Q: The target is a DUF5615 domain-containing protein from Alphaproteobacteria: MSRRKSSIPFFTDNDVPDDVGRFLWDSGHDVTRLRDVMLDSSADPVVAAACRQQGLVLITHNVKHFRAIVRDHEVTRGQVDTLNRIEMGCKQIRSKARMEAALSLIEAEWARAEAQKTGMRIWIGDEVIRIHR

The starting nanobody, numbered sequentially along its chain, is: EVQLVESGGGLVQPGGSLRLSCAASGFTSSIIRQIGWVRRAPGKGEELVARMIAGGGSTYYADSVKGRFTISADISKNTAYLQMNSLRVEDTAVYYCARPAYGGASSGAFDIWGQGTLVTVSS

Predicted starting complex, target first:
Amino acid sequence: MSRRKSSIPFFTDNDVPDDVGRFLWDSGHDVTRLRDVMLDSSADPVVAAACRQQGLVLITHNVKHFRAIVRDHEVTRGQVDTLNRIEMGCKQIRSKARMEAALSLIEAEWARAEAQKTGMRIWIGDEVIRIHR
Amino acid sequence: EVQLVESGGGLVQPGGSLRLSCAASGFTSSIIRQIGWVRRAPGKGEELVARMIAGGGSTYYADSVKGRFTISADISKNTAYLQMNSLRVEDTAVYYCARPAYGGASSGAFDIWGQGTLVTVSS
Repeated sequence: MSRRKSSIPFFTDNDVPDDVGRFLWDSGHDVTRLRDVMLDSSADPVVAAACRQQGLVLITHNVKHFRAIVRDHEVTRGQVDTLNRIEMGCKQIRSKARMEAALSLIEAEWARAEAQKTGMRIWIGDEVIRIHR
Repeated sequence: EVQLVESGGGLVQPGGSLRLSCAASGFTSSIIRQIGWVRRAPGKGEELVARMIAGGGSTYYADSVKGRFTISADISKNTAYLQMNSLRVEDTAVYYCARPAYGGASSGAFDIWGQGTLVTVSS
């Protein structure tokens, strides 16, 4: 028997097109949308904290703001931030196609990150996918 | 092929308790982070009893069960639960666990259903 893959608990920021979340859901993963659990006006630090507390993988196009939040959290706490995230550095219209291209890599990296307890950070650009370790 | 299988139904006296289980299985999916419980009493329509999303980070309960029923999950066992306390005769129904459709937190739609488990509350 082939090994069962784990369902990844994604959390999509409001700037992520809904067809991305649907693709991930249809691929066997859990997807929570920000708009379903929080006010649309929730500040990005509150979103990051919720994802950390619940062990979720944040997906966002707001890459620079969340990088700043992670830096500030690491400085304030004096320790490595555990925020798992997929940073969408591609054009929004291409988001689904780029996620389709990246999914197998994300699944493999998630398995590694869970086994090593090191967190997962992936950047998805228009042409390139980068894993940050 | 995701499947949901309920268990834990049975006959109980008014004021009693039962815990229903919903075991999820499937080749490619673990869906227990988002589960709803729907009941159907004889001669009545379906009622959404409880729903959780985000692994229990957000929950909904019907007014008829608030304070008496608790939805929860054990993600490591891929199983959701409905703890039913202070049971009443009107809680008699077939109880189904179901996976919300994508975006179903707003719409109340479900795309995968279990077979149901009968709960009878009677003296």

A: All structures and binding effects here, however plausible, are predictions rather than measurements.

Q: Imagine a first step that changes the binder only by G57L and A101L. How does its affinity compare?

A: Predicted affinity is higher. In CDR2, G57 only grazes target Q54, whereas leucine rests against target V37 and A50. Position 101 in CDR3 stays marginal to target W25. Added hydrophobic contact at 57 is the likelier cause, though the replacements come together. This design becomes the template, the best so far, on which further steps build.

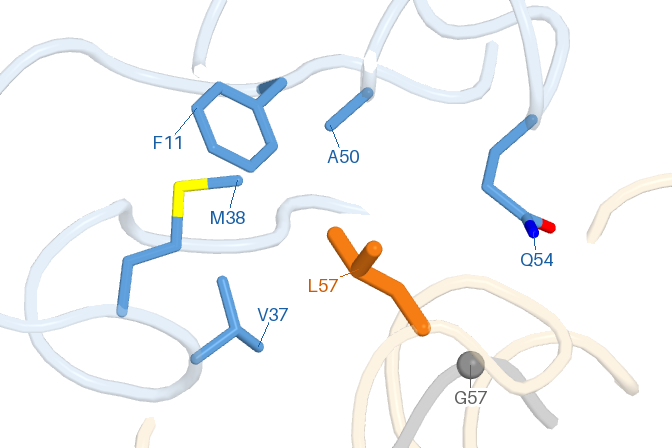
G57L is shown near target V37, A50 and Q54, with the old side chain gray, the new one orange and target residues blue. These views use one predicted model apiece and draw its polar contacts as dashes; the discussion ignores those that don't recur across predictions.

Q: If we introduce R33K and P100Y, should we expect improvement?

A: No, expect a decline, so the template stays. In CDR1, lysine keeps arginine's hydrogen bond to the target's Q54 backbone but loses its packing against target P9 and L56. Tyrosine at 100, like proline, hardly reaches target W25, and binder Q34 loses contact with that ring. Either replacement could be responsible.

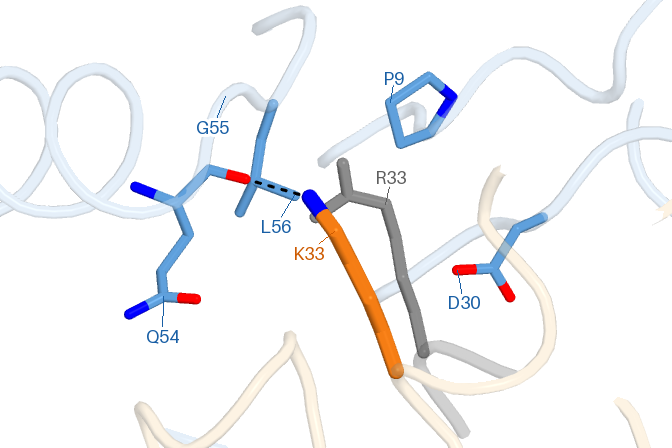
R33K is shown with target P9, Q54 and L56.

Q: Do G56N and Y102F do anything to binding at all?

A: Not really; they are predicted to be neutral and are not kept. N56 gains a hydrogen bond to target Q54. F102, lacking tyrosine's hydroxyl, loses the hydrogen bonds to target D18 but still lies against target G21, R22, W25, V31 and R33. The ring may matter more than the hydroxyl, or the replacements may offset each other.

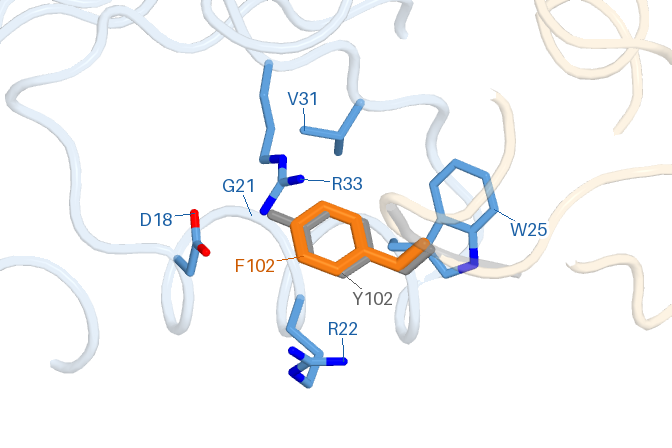
Y102F is shown among target D18, G21, R22, W25, V31 and R33.

Q: Say whether F27Q with T28D raises binding.

A: It doesn't; computed binding is flat, and the template stands. Binder position 27 gives up packing against target R4, while D28 forms hydrogen bonds with target S7, which threonine only brushes. This looks like an even trade near the target's N-terminus.

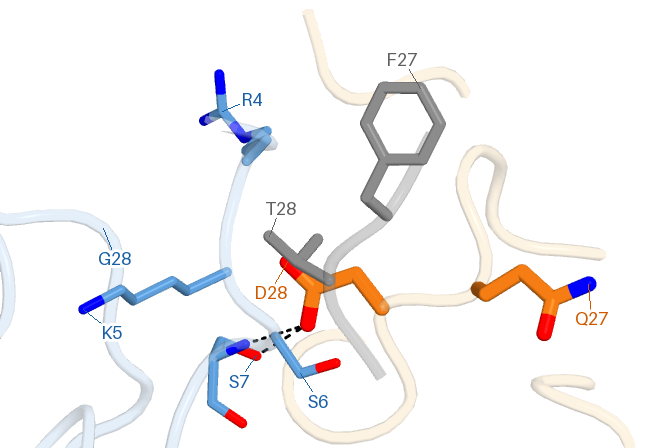
T28D and F27Q are shown with target R4, S6 and S7.

Q: What happens to binding if we go with S30Y and R33I?

A: It is predicted to weaken, so neither is kept. The small S30 hydrogen-bonds to the backbone of target S7, a bond the bulky tyrosine lacks. I33 still meets target P9, but its side chain cannot make arginine's bond to the target's Q54 backbone. These polar losses may outweigh the new backbone bonds from binder S29 and I31.

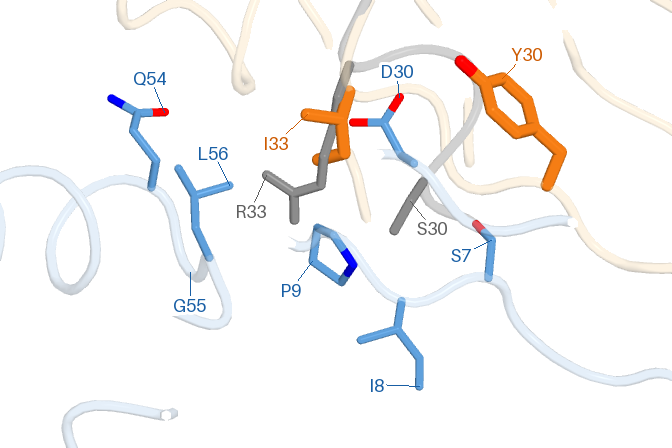
R33I and S30Y are shown with target S7, P9, D30 and Q54.

Q: Gain, loss or no change from T28S, R33Y, R99Q and Y102T?

A: A large predicted loss, and the template stays. The variant cannot be placed reliably, so its contacts are unknown. It gives up the Y102 ring, the arginine at 33, and R99, which lies against target W25 and forms a salt bridge with target D30. The blame cannot be divided among them.

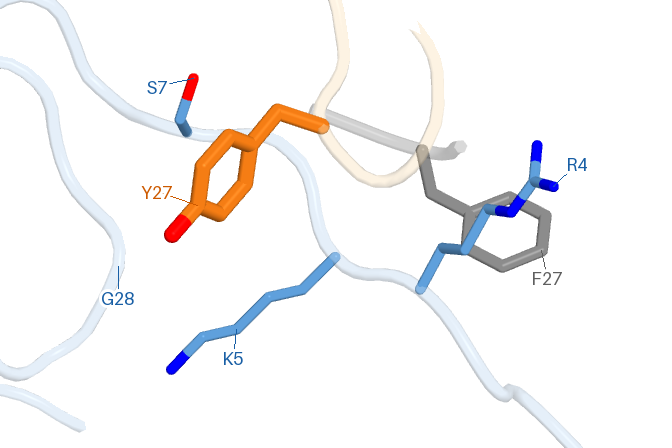
Y102T, laid onto the earlier design's pose, is shown with target D18, R22, W25 and V31.

Q: Imagine the template with only L57G and Y102F. How does its affinity compare?

A: Modelled affinity is far lower, so both are dropped. Glycine loses leucine's contacts with target V37 and A50, and F102 keeps the ring's packing without the hydrogen bonds to target D18. Since Y102F is tolerated alongside G56N, suspicion falls mainly on the missing leucine, though this step does not isolate it.

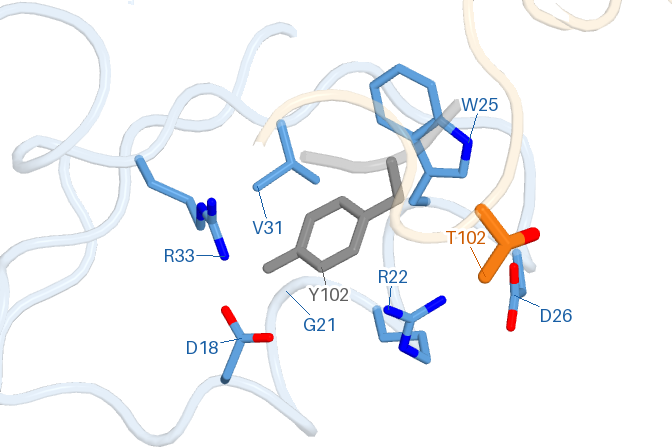

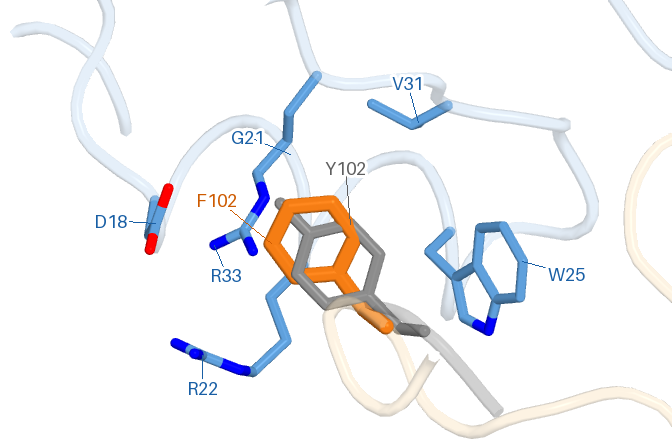

Y102F is shown with target D18, R22, W25 and V31.

Q: Should we expect improvement from F27A, I53M, L57F and S106R?

A: No, expect no meaningful change, and the template stays. F57 sits against target M38 and A50, while M53 covers target D36 and V37, so the hydrophobic patch appears to accept other large side chains. Neither A27 nor R106 holds a lasting contact, which suggests that F27's contact with target R4 is dispensable.

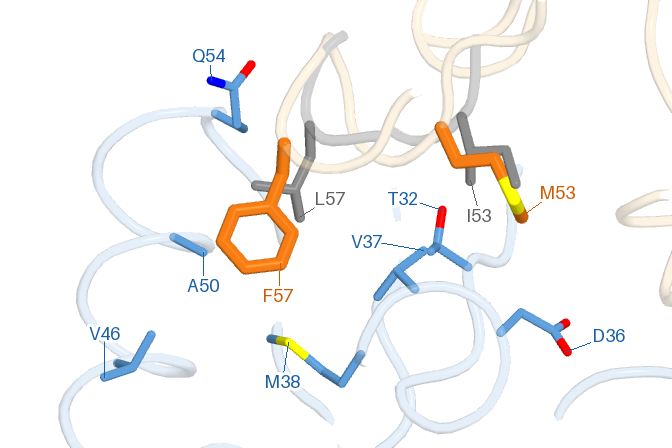
L57F and I53M are shown with target D36, V37, M38 and A50.

Q: Do F27V, R33A, P100N and Y102S do anything to binding?

A: Yes, they are predicted to weaken it greatly and are discarded. No dependable binding arrangement emerges, so new contacts cannot explain the result. As in the earlier step with an uncertain placement, binder R33 and the ring at 102 disappear together, which hints that one or both anchor the complex.

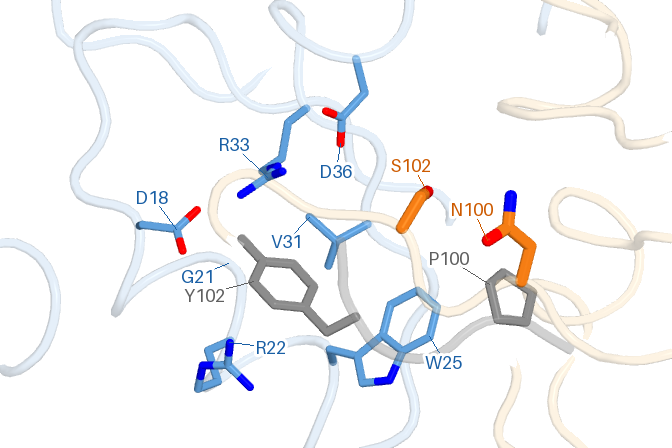
Y102S and P100N, laid onto the earlier design's pose, are shown with target D18, W25 and V31.

Q: Say whether G55N with S106N raises binding.

A: It does in the prediction, and this becomes the template. N55 hydrogen-bonds to target Q54 and N106 to the backbone of target D36, residues that glycine and serine only skim. The longer amide side chains plausibly bridge small gaps, though their separate shares are unknown.

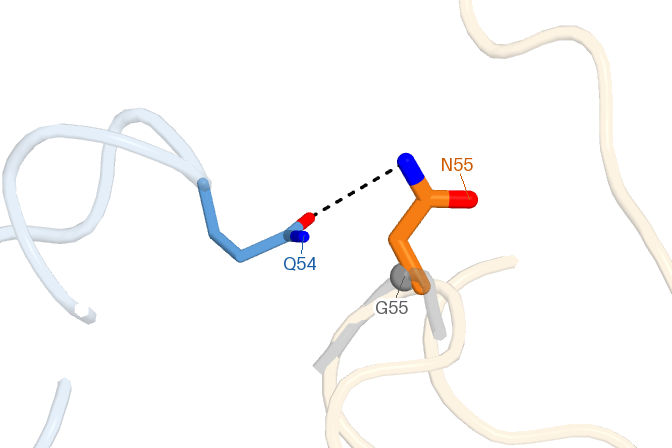
G55N is shown with target Q54.

Q: What happens to binding with S30R and Q34H?

A: Predicted binding gets much weaker, and the template stays. R30 trades serine's hold on target S7 for a salt bridge with target E114. H34 keeps a hydrogen bond to target D30, but loses glutamine's packing against target W25 and its bond to the target's V31 backbone. Binder N106 also loses its hydrogen bond. The new salt bridge apparently cannot compensate.

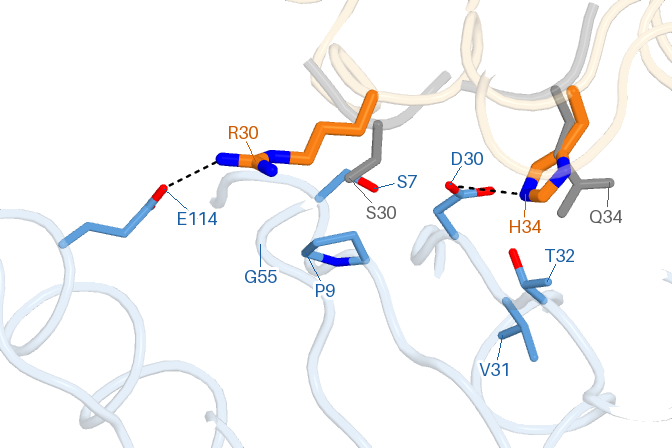
S30R and Q34H are shown with target S7, D30, V31 and E114.

Q: Gain, loss or no change from T28K, S30D, R33V and G103K?

A: A large computed loss, so none is kept. K28 reaches target W25 as binder Q34 loses it, and D30 retains the binder's link to target S7. V33 drops arginine's bond to the target's Q54 backbone. K103 forms a salt bridge with target D18 but also approaches the positive target R33. Repulsion and lost contacts may both contribute.

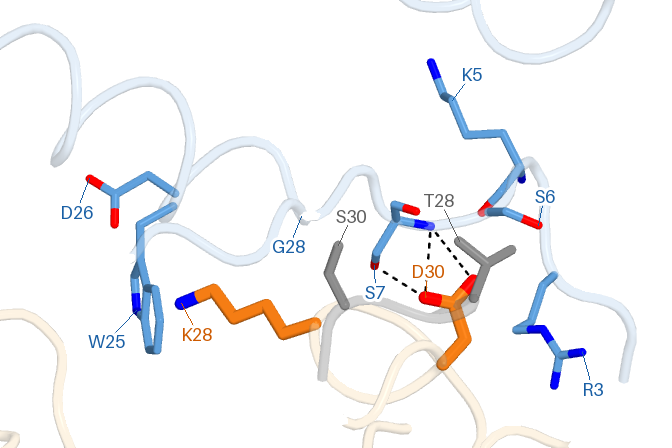
S30D and T28K are shown with target S6, S7, W25 and G28, with the old binder laid onto the new pose.

Q: Imagine the template with I53K, L57Y, S58Y and Y102T. How does its affinity compare?

A: Predicted affinity is far lower, and the template stands. The binder docks differently: T102 has no stable contact, and Y58 occupies the surface around target W25 that Y102 otherwise covers. K53 and Y57 leave the target's V37 patch for partners including target D30 and D18, respectively. Plentiful new contacts need not mean a better interface.

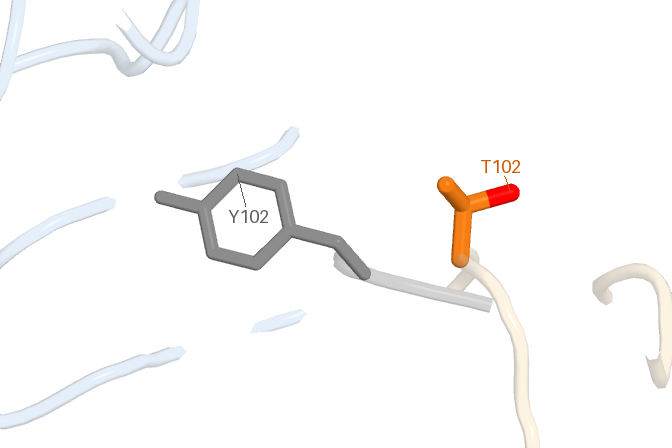
Y102T is shown with the old binder laid onto the new pose and no target residue close enough to draw.

Q: If we introduce S30R, Q34H, A54G and L101A, should we expect improvement?

A: Yes, improvement is expected, and this becomes the template. H34 now keeps glutamine's contacts with target W25, D30 and V31 and also presses against target T32. G54 bonds through its backbone to target Q54, and binder R33 gains a salt bridge with target D30 and hydrogen bonds to target T32 and Q54. R30 and A101 make little contact, while L57 loses target A50 and N106 loses its bond.

S30R and Q34H by themselves fare badly on the same template, so A54G, L101A or both make the difference. Perhaps a smaller side chain lets the loops settle differently around the histidine.

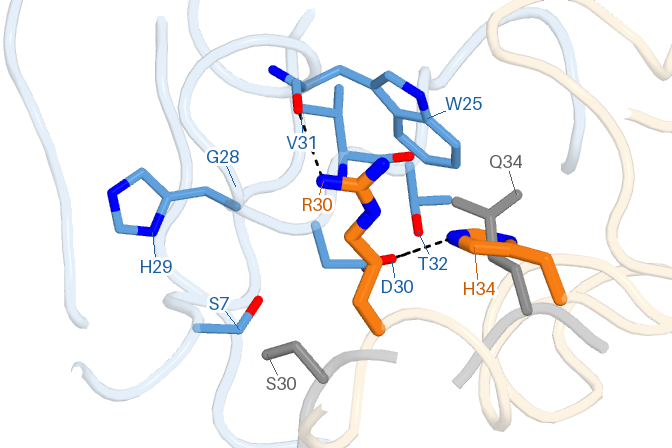
Q34H and S30R are shown with target S7, W25, D30, V31 and T32.

Q: Do R33H, I53A, S58N and A105L do anything to binding?

A: Yes, they sharply weaken modelled binding and are dropped. The shorter, mostly neutral H33 hydrogen-bonds to target D30 but lacks arginine's salt bridge and its bonds to target T32 and Q54. A53 scarcely reaches target V37, where isoleucine packs. N58 and L105 keep their positions' partners, so 33 and 53 are the likelier causes.

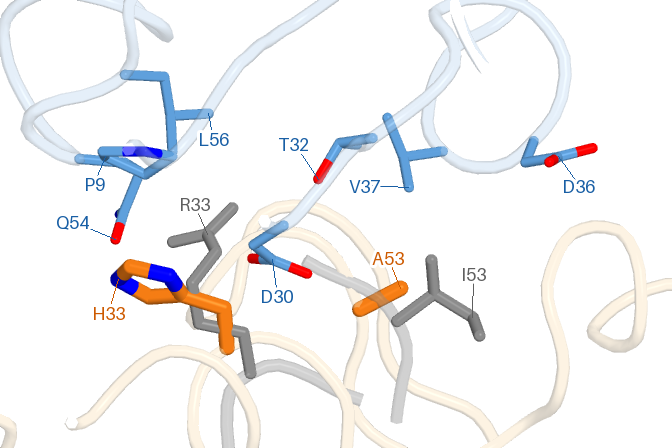
R33H and I53A are shown with target D30, T32, V37 and Q54.

Q: Say whether T28Q with L57V raises binding.

A: It doesn't; predicted binding falls steeply, and the template stays. Binder position 28 shifts from target S7 to target G28, while V57 still meets target V37. Elsewhere, binder R33 loses its salt bridge with target D30 and its bond to target T32. The damage may be indirect, and the contacts do not reveal which replacement causes it.

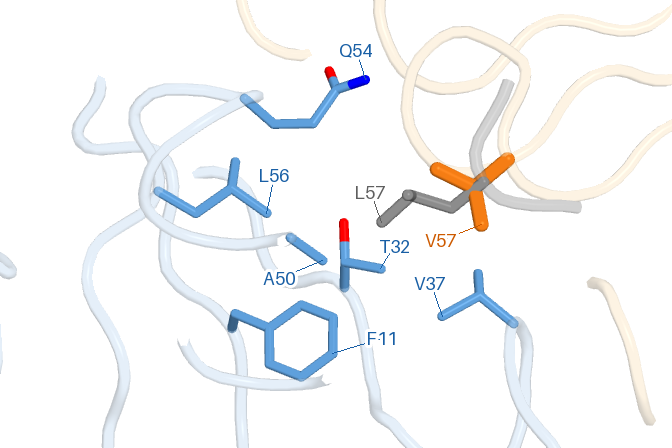
L57V is shown with target T32, V37, A50 and Q54.

Q: What happens to binding if we go with R30S and L57G?

A: It is expected to get much weaker, so neither is kept. S30 does not recover its earlier bond to target S7, and G57 only grazes target V37. Binder R33, H34 and G54 also lose contacts. This fits a supporting role for leucine, although R30S may contribute.

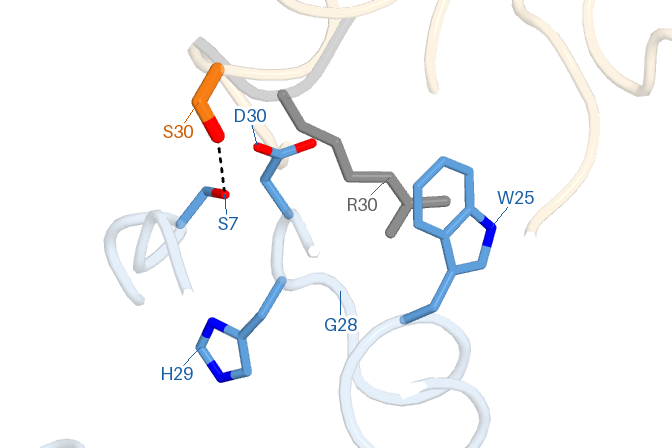
R30S is shown with target S7 and D30.

Q: Which design is best overall?

A: The template carrying S30R, Q34H, A54G, G55N, G57L and S106N, with position 101 back to alanine. It has a confidently modelled interface and is predicted to bind far better than the start: EVQLVESGGGLVQPGGSLRLSCAASGFTSRIIRHIGWVRRAPGKGEELVARMIGNGLSTYYADSVKGRFTISADISKNTAYLQMNSLRVEDTAVYYCARPAYGGANSGAFDIWGQGTLVTVSS

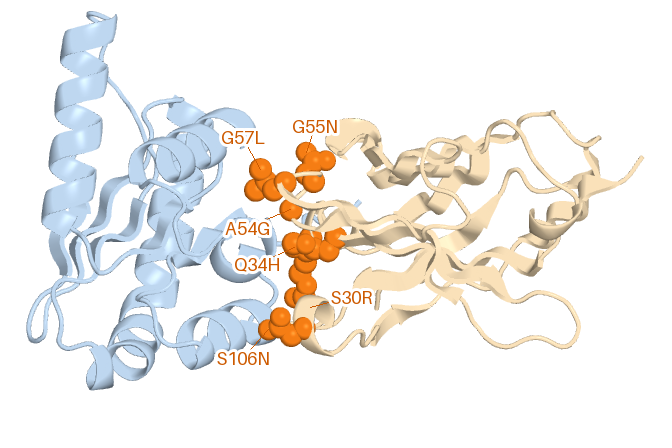
The whole final complex is shown with the target pale blue, the binder pale orange and side chains that differ from the start as orange spheres.

Q: What does this target want from a binder?

A: The predictions favor an aromatic ring at binder position 102, against the target helix bearing G21, R22 and W25, with binder R99 also against W25. Along the target strand from D30 to T32, they favor hydrogen-bonding side chains: arginine at 33, and glutamine or histidine at 34, with histidine succeeding only alongside G54 and A101. In CDR2, they favor sizeable hydrophobic residues at 53 and 57 around target V37, and hydrogen bonds from 54 and 55 to target Q54. Binder position 27 appears tolerant.

They disfavor designs that put a small polar residue at 102, shrink L57 or replace binder R33, and a new salt bridge is no assurance of a gain. Since every step combines replacements, these preferences are inferences that depend on the surrounding residues.